# Mutating an antibody Fv against the protein Q10081

The target, UniProt entry Q10081, has the sequence: MSNLEFVYKYFNSLDVKELYDIYLLRTNVFVVEQKCAYPEVDEIDLKCGHLMLRNANGKLVAYARLIPEQQQTVRIGRVVVDPDERKNGYGRKLMLQALETSKQEFSSSKTFVLSSQEYAQPLYRSVGFKKCSDAYLEDGIPHVEMRLEL

The starting antibody Fv is: VH: QVQLVQSGAEVKKPGSSVKVSCKASGYTFTDYYMHWVRQAPGQGLEWIGAIDPSDSYTDYNQKFKGRATITADKSTSTAYMELSSLRSEDTAVYYCAREYWDTYYGPFDYWGQGTLVTVSS VL: QIQLTQSPSSLSASVGDRVTITCSASQSISYMYWYQQKPGKAPKAWIYGASSLESGVPSRFSGSGSGTDYTLTISSLQPEDFATYYCQQYSSYPLTFGGGTKVEIK

In silico complex, binder last:
């Protein structure tokens, strides 16, 4: 029951420690743990919002990026929870906040989308996303597109 | 405490159907996926499918699609798995298992006690 | 479908021995899970995310690995560790399990 703090910043408002924390968390999970041998840092990071969840000690425990797209759509990507912080409900809390922050920051948004690895579908379903595609490969790993409409 | 209590053993003839129940308690039934896994005598574990009890969304192992039907009753916190057109190779212990979704990496954290289904002529 | 091959299928060991069980996937996966099953009982979640112990699992158990090759190790085998151990992947549907490794006392 630590005090949790959500911090949302567009890329150019991130300080260097925030950027370091984000990339450390993302690379440790997606590159090291999941063995996705693909460039983890991409140019989308420069043009999106970054949602951080920090615990009372200031540790970054969860993260997502919020990408505005055409047709009143926000894509949520790079959803990740620190491996040592799993089983604390932070994945669901992060997703609920990602939806709320998107509504506040992209006030015309009506549609939310994400590309889910197959094992992550239950998390996204718990906050209202539904599968809307058959499985497809993304970097050799099966994914499904998921969607939530307001 | 989380508990999954399954219905009792069944003896069935080939060509018939069986419906196994799994009653959940100690948690919010609609918050977690429920999976069905079977184990033939002396064999390993085989995944049948899963259901999201909140809206009855299902995923099936293609091997069982067309024969297996997974359902859930929110009012009784009970999941069901029905397997039709039974054959002798369907003799197995059938388990329900809860998936812990709240972590990115949750396994099946609680299992029912198992239901032996014997198919013999 | 991702095939999981466990080795050995069975082993005999003495109390106090170090035991290593392997699980090889037919293609790279993100996460491996391990279950312990005793005769006549349902499986129990044992190791998740390749290396994290479930609550109540003794520290003599460890898991490691990445990509296609994963291990479960018991550093000093105890009488209560006699069981069959199964690996499981949840990277791709259908979910699949290894064939199991039965650990017996010598």
């Amino acid at each position: 029951m630590s005090n949790l703090e959500f911090v949302y910043k567009y890329f150019n408002s991130l300080d260097v420690k925030e950027l370091y924390d984000i990339y450390l968390l993302r690379t440790n999970v997606f590159v090291v743990e999941q063995k996705c041998a693909y460039p983890e840092v991409d140019e989308i990071d420069l043009k999106c919002g970054h949602l951080m969840l920090r615990n009372a000690n200031g540790k970054l425990v969860a993260y997502a990026r919020l990408i505005p797209e055409q047709q009143q759509t926000v894509r949520i990507g790079r959803v990740v929870v620190d491996p040592d912080e799993r089983k604390n409900g932070y994945g669901r809390k992060l997703m609920l906040q990602a939806l709320e922050t998107s509504k506040q920051e992209f006030s015309s948004s009506k549609t939310f989308v994400l590309s889910s690895q197959e094992y992550a579908q239950p998390l996204y379903r718990s906050v209202g996303f539904k599968k809307c595609s058959d499985a497809y490969l993304e970097d050799g790993i099966p994914h499904v597109e998921m969607r939530l409409e307001l | 405490q989380v508990q999954l209590v399954q219905s009792g053993a069944e003896v069935k003839k080939p060509g018939s159907s069986v419906k196994v129940s799994c009653k959940a308690s100690g948690y919010t039934f609609t918050d977690y996926y429920m999976h069905w896994v079977r184990q033939a005598p002396g064999q390993g574990l085989e995944w049948i499918g899963a259901i999201d009890p909140s809206d009855s969304y299902t995923d099936y192992n293609q091997k069982f699609k067309g024969r297996a039907t997974i359902t859930a009753d929110k009012s009784t916190s009970t999941a069901y798995m029905e397997l039709s057109s039974l054959r002798s190779e369907d003799t197995a212990v059938y388990y329900c298992a809860r998936e812990y979704w709240d972590t990115y990496y949750g396994p099946f954290d609680y299992w029912g006690q198992g239901t032996l289904v014997t198919v013999s002529s | 479908q991702i095939q999981l091959t466990q080795s050995p299928s069975s082993l005999s060991a003495s109390v106090g021995d170090r035991v290593t069980i392997t699980c090889s996937a037919s293609q790279s996966i993100s996460y491996m899970y391990w279950y312990q099953q005793k005769p006549g009982k349902a499986p129990k979640a044992w190791i998740y995310g390749a290396s994290s112990l479930e609550s109540g699992v003794p520290s003599r158990f460890s898991g490691s690995g990445s990509g296609t090759d994963y291990t479960l190790t018991i550093s000093s085998l105890q009488p209560e560790d006699f069981a069959t151990y199964y690996c499981q992947q949840y990277s791709s549907y259908p979910l699949t399990f290894g064939g199991g490794t039965k650990v017996e006392i010598k």

Numbering is sequential along each chain, not by an antibody scheme. Binder residues are marked VH or VL, and unmarked residues belong to the target.

The site centres on a helix bearing Tyr119, Pro122, Leu123 and Arg125, beside nonpolar Val79 to Val81 and a basic, glycine-containing stretch from Arg86 to Arg92. Initially, CDR-H3 reaches between these elements, CDR-H2 aspartates pair with Arg125, and VL meets Glu33, Gln34 and Gln117 to Tyr119. All structures and binding effects here are model predictions, so experiments might show otherwise.

## 1. VH positions 100, 101 and 104 to 106

This mutant combines VH Tyr100 to Trp, VH Trp101 to Glu, VH Tyr104 to Trp, VH Tyr105 to Met and VH Gly106 to Val. It ranks better than the start and becomes the current lead.

VH Trp104 trades a hydrogen bond to the Val79 backbone for packing among Val79, Tyr119, Ala120, Leu123 and Tyr124. VH Val106 takes over contact with Lys87 from VH position 100, VH Met105 lies against Arg86 and Tyr119, and VH Glu101 gives up Arg92 and Leu123. Burial of the larger ring at VH 104 plausibly helps, although no mutation is isolated here.

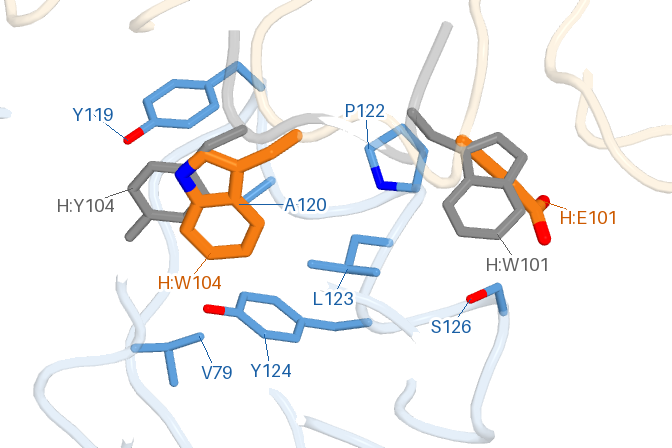
VH Tyr104 to Trp and VH Trp101 to Glu near Val79, Tyr119 and Leu123, with old side chains gray, new ones orange and target residues blue. Throughout, dashed lines are the polar contacts of just the one model drawn; the description keeps to bonds found in a majority of the models.

## 2. VH positions 104 and 107

With VH Trp104 to Tyr and VH Pro107 to Tyr, predicted binding is reduced, and the current lead stands. VH Tyr104 regains the Val79 backbone bond but leaves Ala120, Leu123 and Tyr124. A new hydrogen bond from VH Tyr107 to Lys87 apparently cannot compensate.

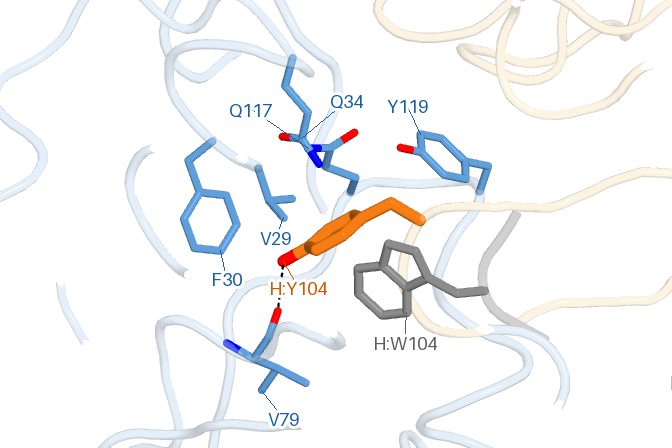
VH Trp104 to Tyr near Phe30, Val79 and Tyr119, with the old binder overlaid on the new pose.

## 3. VH positions 102 and 104

Pairing VH Asp102 to Glu with VH Trp104 to Tyr ranks far worse. In the current lead, these positions touch Arg92 and the pocket around Leu123, respectively. The mutant cannot be placed reliably, so its contacts offer no explanation.

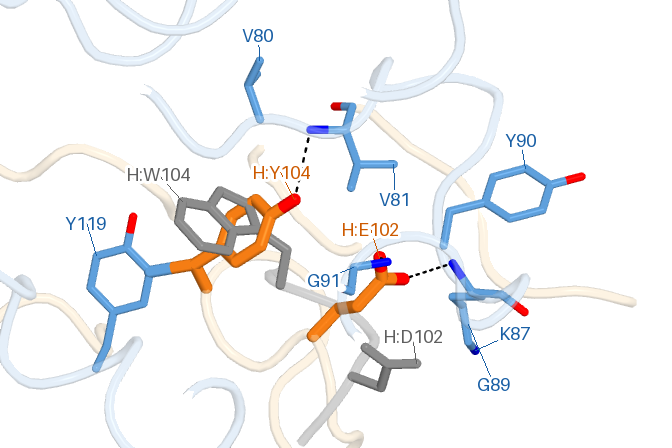
VH Trp104 to Tyr and VH Asp102 to Glu near Val81, Gly89 and Tyr119, with the old binder overlaid on the new pose.

## 4. VH positions 50, 54 and 104

VH Ala50 to Glu, VH Ser54 to Tyr and VH Trp104 to Tyr together come out behind in the prediction. The pose shifts, and VH Glu50 forms a salt bridge with Arg125 while VH Asp52 and VH Asp55 lose theirs, suggesting an exchange of partners with little gain. VH Tyr54 only grazes Lys130, and VH Tyr104 meets Arg86 and Tyr119 without holding Leu123.

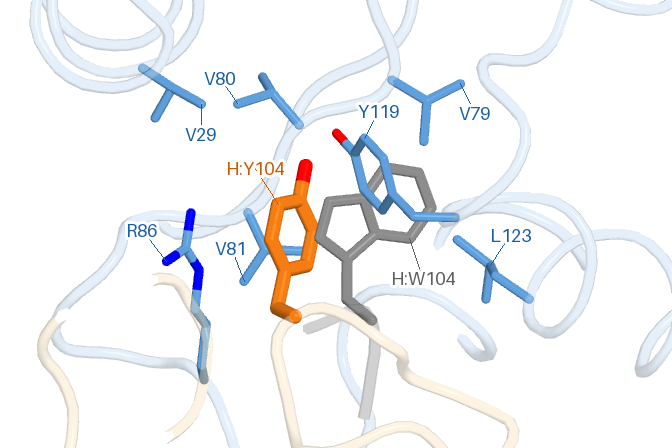
VH Trp104 to Tyr among Arg86, Tyr119 and Leu123.

## 5. VH position 104 and VL position 49

The mutant carrying VH Trp104 to Tyr and VL Gly49 to Asp ranks worse. VL Asp49 gains a salt bridge to Arg86 but sits close to Glu33, whose like charge may offset it. VH Tyr104 again loses the contacts with Ala120, Leu123 and Tyr124.

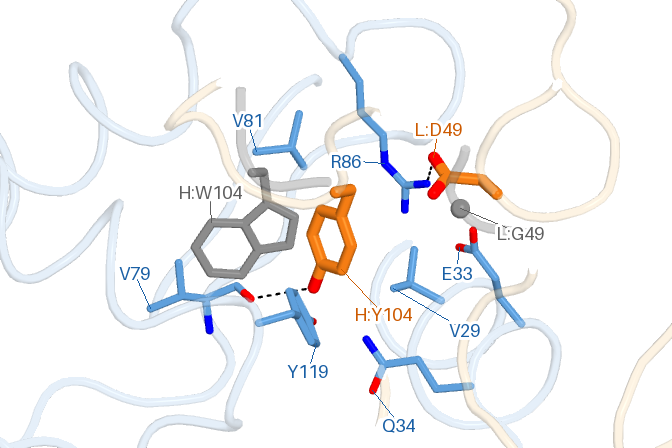
VH Trp104 to Tyr and VL Gly49 to Asp near Glu33, Arg86 and Tyr119.

## 6. VH positions 33 and 101

After VH Tyr33 to Trp and VH Glu101 to Tyr, predicted binding is improved, and both mutations are carried forward. VH Trp33 loses a hydrogen bond to Arg125 but extends its packing from Pro122 and Arg125 to Gln121. VH Tyr101 rests against Arg92 and Ser126 and forms a main-chain hydrogen bond with Leu123.

Broader aromatic cover of the helix may explain the gain, though the mutations cannot be separated. Meanwhile, VH Trp104 leaves Tyr119, Ala120 and Tyr124 but keeps Leu123.

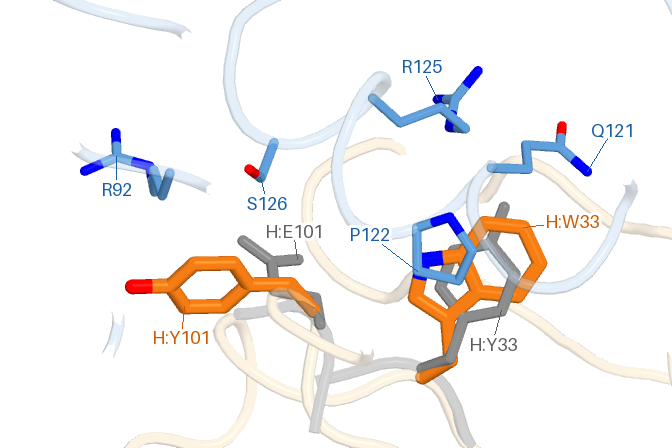
VH Glu101 to Tyr and VH Tyr33 to Trp beside Arg92, Gln121 and Arg125.

## 7. VH positions 31, 102 and 105

Combining VH Asp31 to Ser, VH Asp102 to Glu and VH Met105 to Asp ranks worse than the current lead. VH Glu102 preserves the aspartate's hydrogen bonds to the Gly91 and Arg92 backbone. VH Asp105 loses Tyr119 but bonds to the Lys87 backbone, and VH position 31 has no stable contact in either form. The contacts reveal no clear cause.

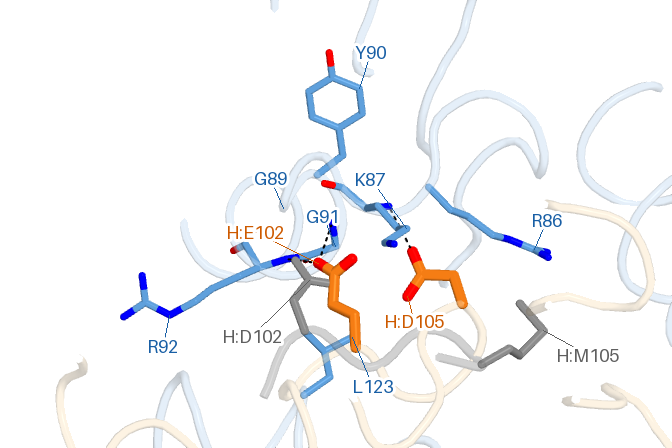
VH Asp102 to Glu and VH Met105 to Asp near Arg86, Lys87 and Gly91.

## 8. VH position 102 and VL position 30

VH Asp102 to Thr with VL Ser30 to Val reduces predicted binding. The threonine lacks the bonds to the Gly91 and Arg92 backbone, and the valine exchanges a hydrogen bond to Gln117 for contact with Ile141. Either polar loss could matter, and a carboxylate is particularly well suited to exposed backbone amides.

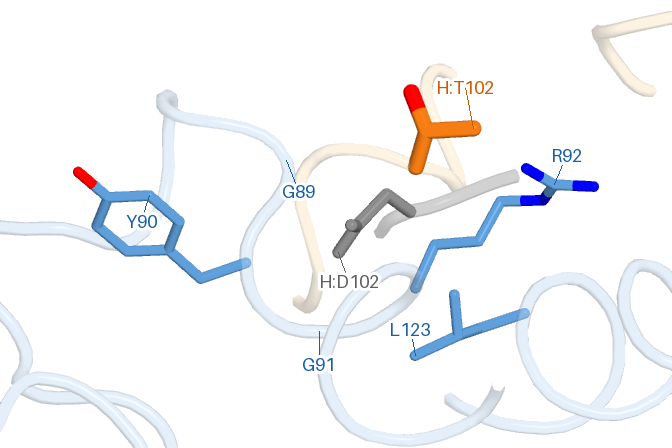
VH Asp102 to Thr beside Gly89, Gly91 and Arg92.

## 9. VH positions 57, 102 and 104

VH Tyr57 to Ser, VH Asp102 to Glu and VH Trp104 to Tyr leave this mutant far behind in the prediction. In the current lead, VH Tyr57 engages Gln121 and Arg125, while VH Trp104 touches Val79 to Val81, Arg86 and Leu123. Shrinking both may weaken separate anchors, but the modelled pose is too uncertain to confirm this.

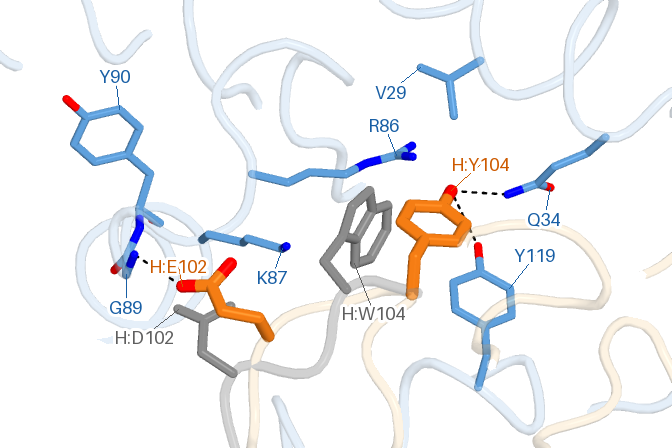
VH Trp104 to Tyr and VH Asp102 to Glu near Arg86, Gly89 and Tyr119.

## 10. VH positions 102 and 105 and VL position 52

The mutant with VH Asp102 to Glu, VH Met105 to Asp and VL Ser52 to Glu comes out ahead in the prediction and becomes the current lead. VH Glu102 retains the backbone bonds and also reaches Leu123. VH Asp105 lies against Lys87 instead of Arg86 and Tyr119, and VL Glu52 makes no persistent contact.

Mutant 7 shares both VH mutations yet ranks worse, so that pair does not ensure a gain. The greater negative charge here might suit the basic site at long range, but direct contacts do not settle the difference.

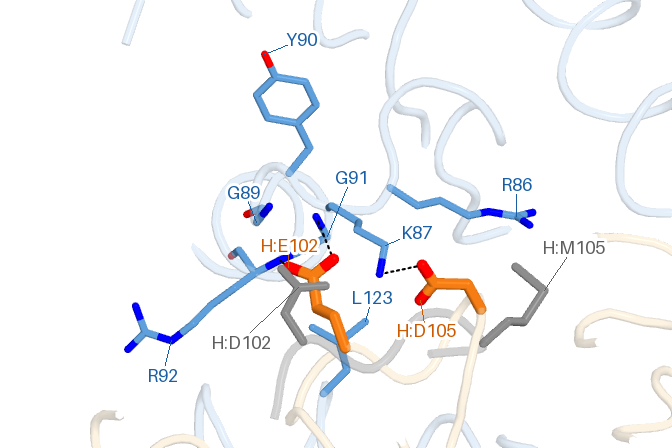
VH Asp102 to Glu and VH Met105 to Asp near Lys87, Arg92 and Leu123.

## 11. VH position 102 and VL position 90

With VH Glu102 to Ile and VL Tyr90 to Leu, predicted binding is greatly reduced. The isoleucine side chain cannot hydrogen-bond to the Gly91 and Arg92 backbone. VL Leu90 still touches Tyr119 but loses the main-chain bond to it, along with the Glu118 contact. Both losses may contribute.

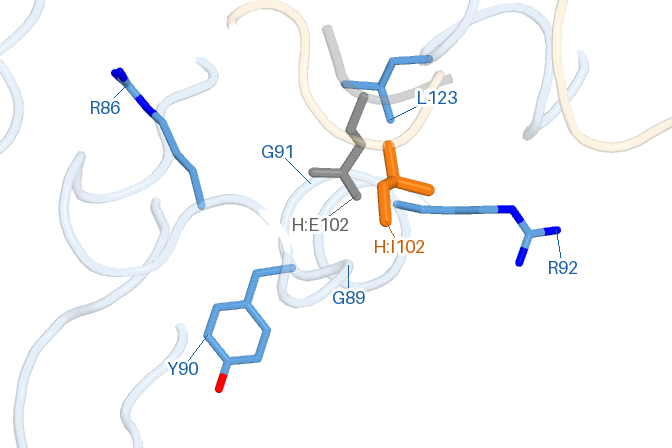
VH Glu102 to Ile beside Gly89, Gly91 and Arg92.

## 12. VH position 103

The single mutation VH Thr103 to Phe ranks worse. Where threonine only brushes the helix, phenylalanine presses against Tyr119, Ala120 and Leu123. However, VH Tyr57 and VH Asp59 lose their hydrogen bonds to Gln121, suggesting that the added bulk disturbs the seating of CDR-H2.

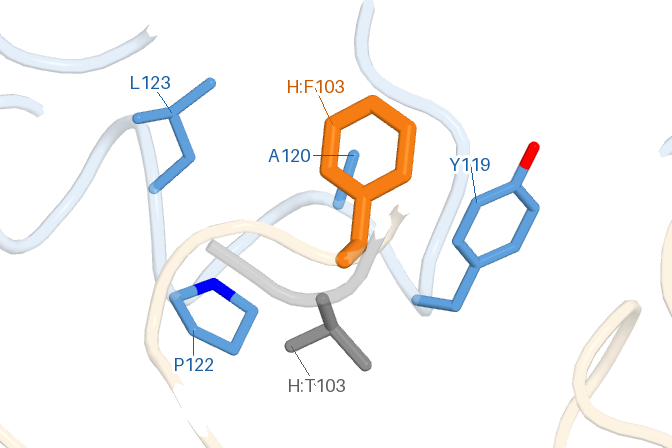
VH Thr103 to Phe beside Tyr119, Ala120 and Leu123.

## 13. VH position 104

On its own, VH Trp104 to Tyr comes out far behind in the prediction. Tyrosine keeps Arg86 and gains Tyr119 but loses Val81 and Leu123, while VH Trp33 and VH Tyr57 lose Gln121. The larger indole probably spans this nonpolar pocket better than a phenol, which may also account for part of the earlier losses involving this mutation.

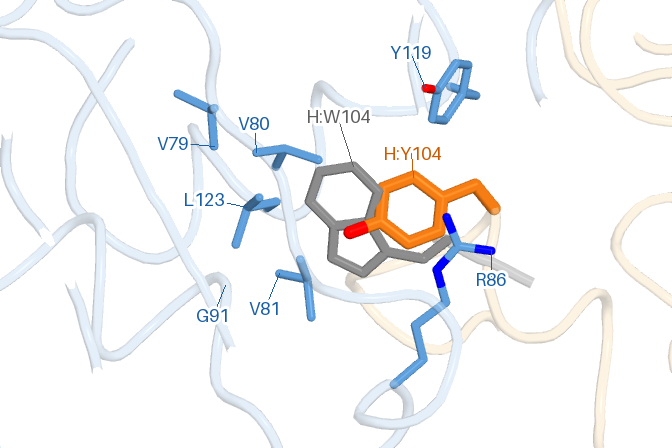
VH Trp104 to Tyr among Val81, Arg86, Tyr119 and Leu123.

## 14. VH positions 103 and 104 and VL position 28

Together, VH Thr103 to Phe, VH Trp104 to Tyr and VL Ser28 to Tyr rank worse. VH Tyr104 loses Leu123, but VH Phe103 settles among Val79, Ala120, Leu123 and Tyr124. VL Tyr28 bonds to the Lys35 backbone and touches Ile141. Either addition may partly compensate for the missing tryptophan, since the deficit is smaller than in mutant 13.

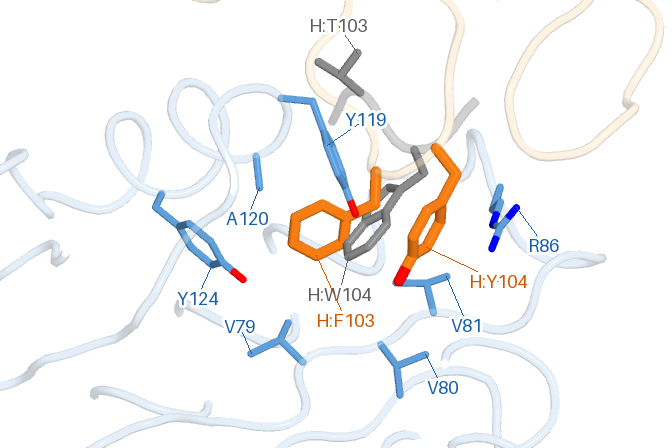
VH Trp104 to Tyr and VH Thr103 to Phe near Val79, Val81 and Tyr124.

## The resulting design and the target's preferences

Mutant 10 is the best overall and ranks far better than the start. It carries VH Trp33, VH Trp100, VH Tyr101, VH Glu102, VH Trp104, VH Asp105, VH Val106 and VL Glu52, and its interface is predicted with confidence.

Its sequence is: VH: QVQLVQSGAEVKKPGSSVKVSCKASGYTFTDYWMHWVRQAPGQGLEWIGAIDPSDSYTDYNQKFKGRATITADKSTSTAYMELSSLRSEDTAVYYCAREWYETWDVPFDYWGQGTLVTVSS VL: QIQLTQSPSSLSASVGDRVTITCSASQSISYMYWYQQKPGKAPKAWIYGASELESGVPSRFSGSGSGTDYTLTISSLQPEDFATYYCQQYSSYPLTFGGGTKVEIK

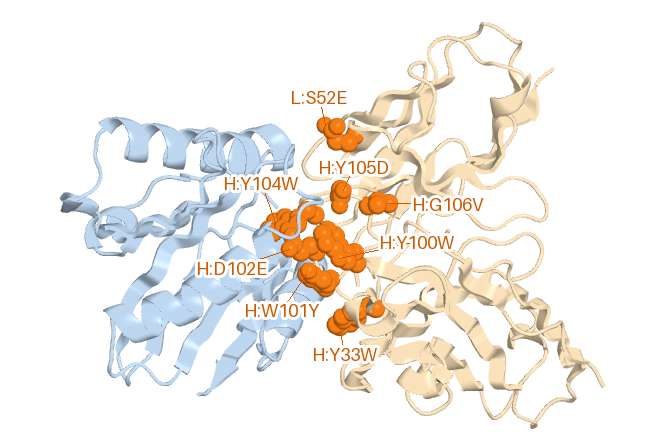
The final complex, with the target pale blue, the binder pale orange and side chains that differ from the start as orange spheres.

The predictions most clearly favor tryptophan at VH 104, against Val81, Arg86 and Leu123. Evidence from combined mutations also favors a carboxylate at VH 102 for the Gly91 and Arg92 backbone, and aromatics at VH 33 and VH 101 along the helix. Around this core, the favored design keeps VH Asp52 and VH Asp55 paired with Arg125, VH Tyr57 bonded to Gln121, VL Ser30 bonded to Gln117, and VL Tyr31 and VL Tyr90 against Tyr119.

The predictions disfavor tyrosine at VH 104, phenylalanine at VH 103 and, less directly, uncharged side chains at VH 102. Added acids appear useful only in some settings: mutants that place one beside Glu33, or in competition for Arg125, rank worse, although both also lack VH Trp104.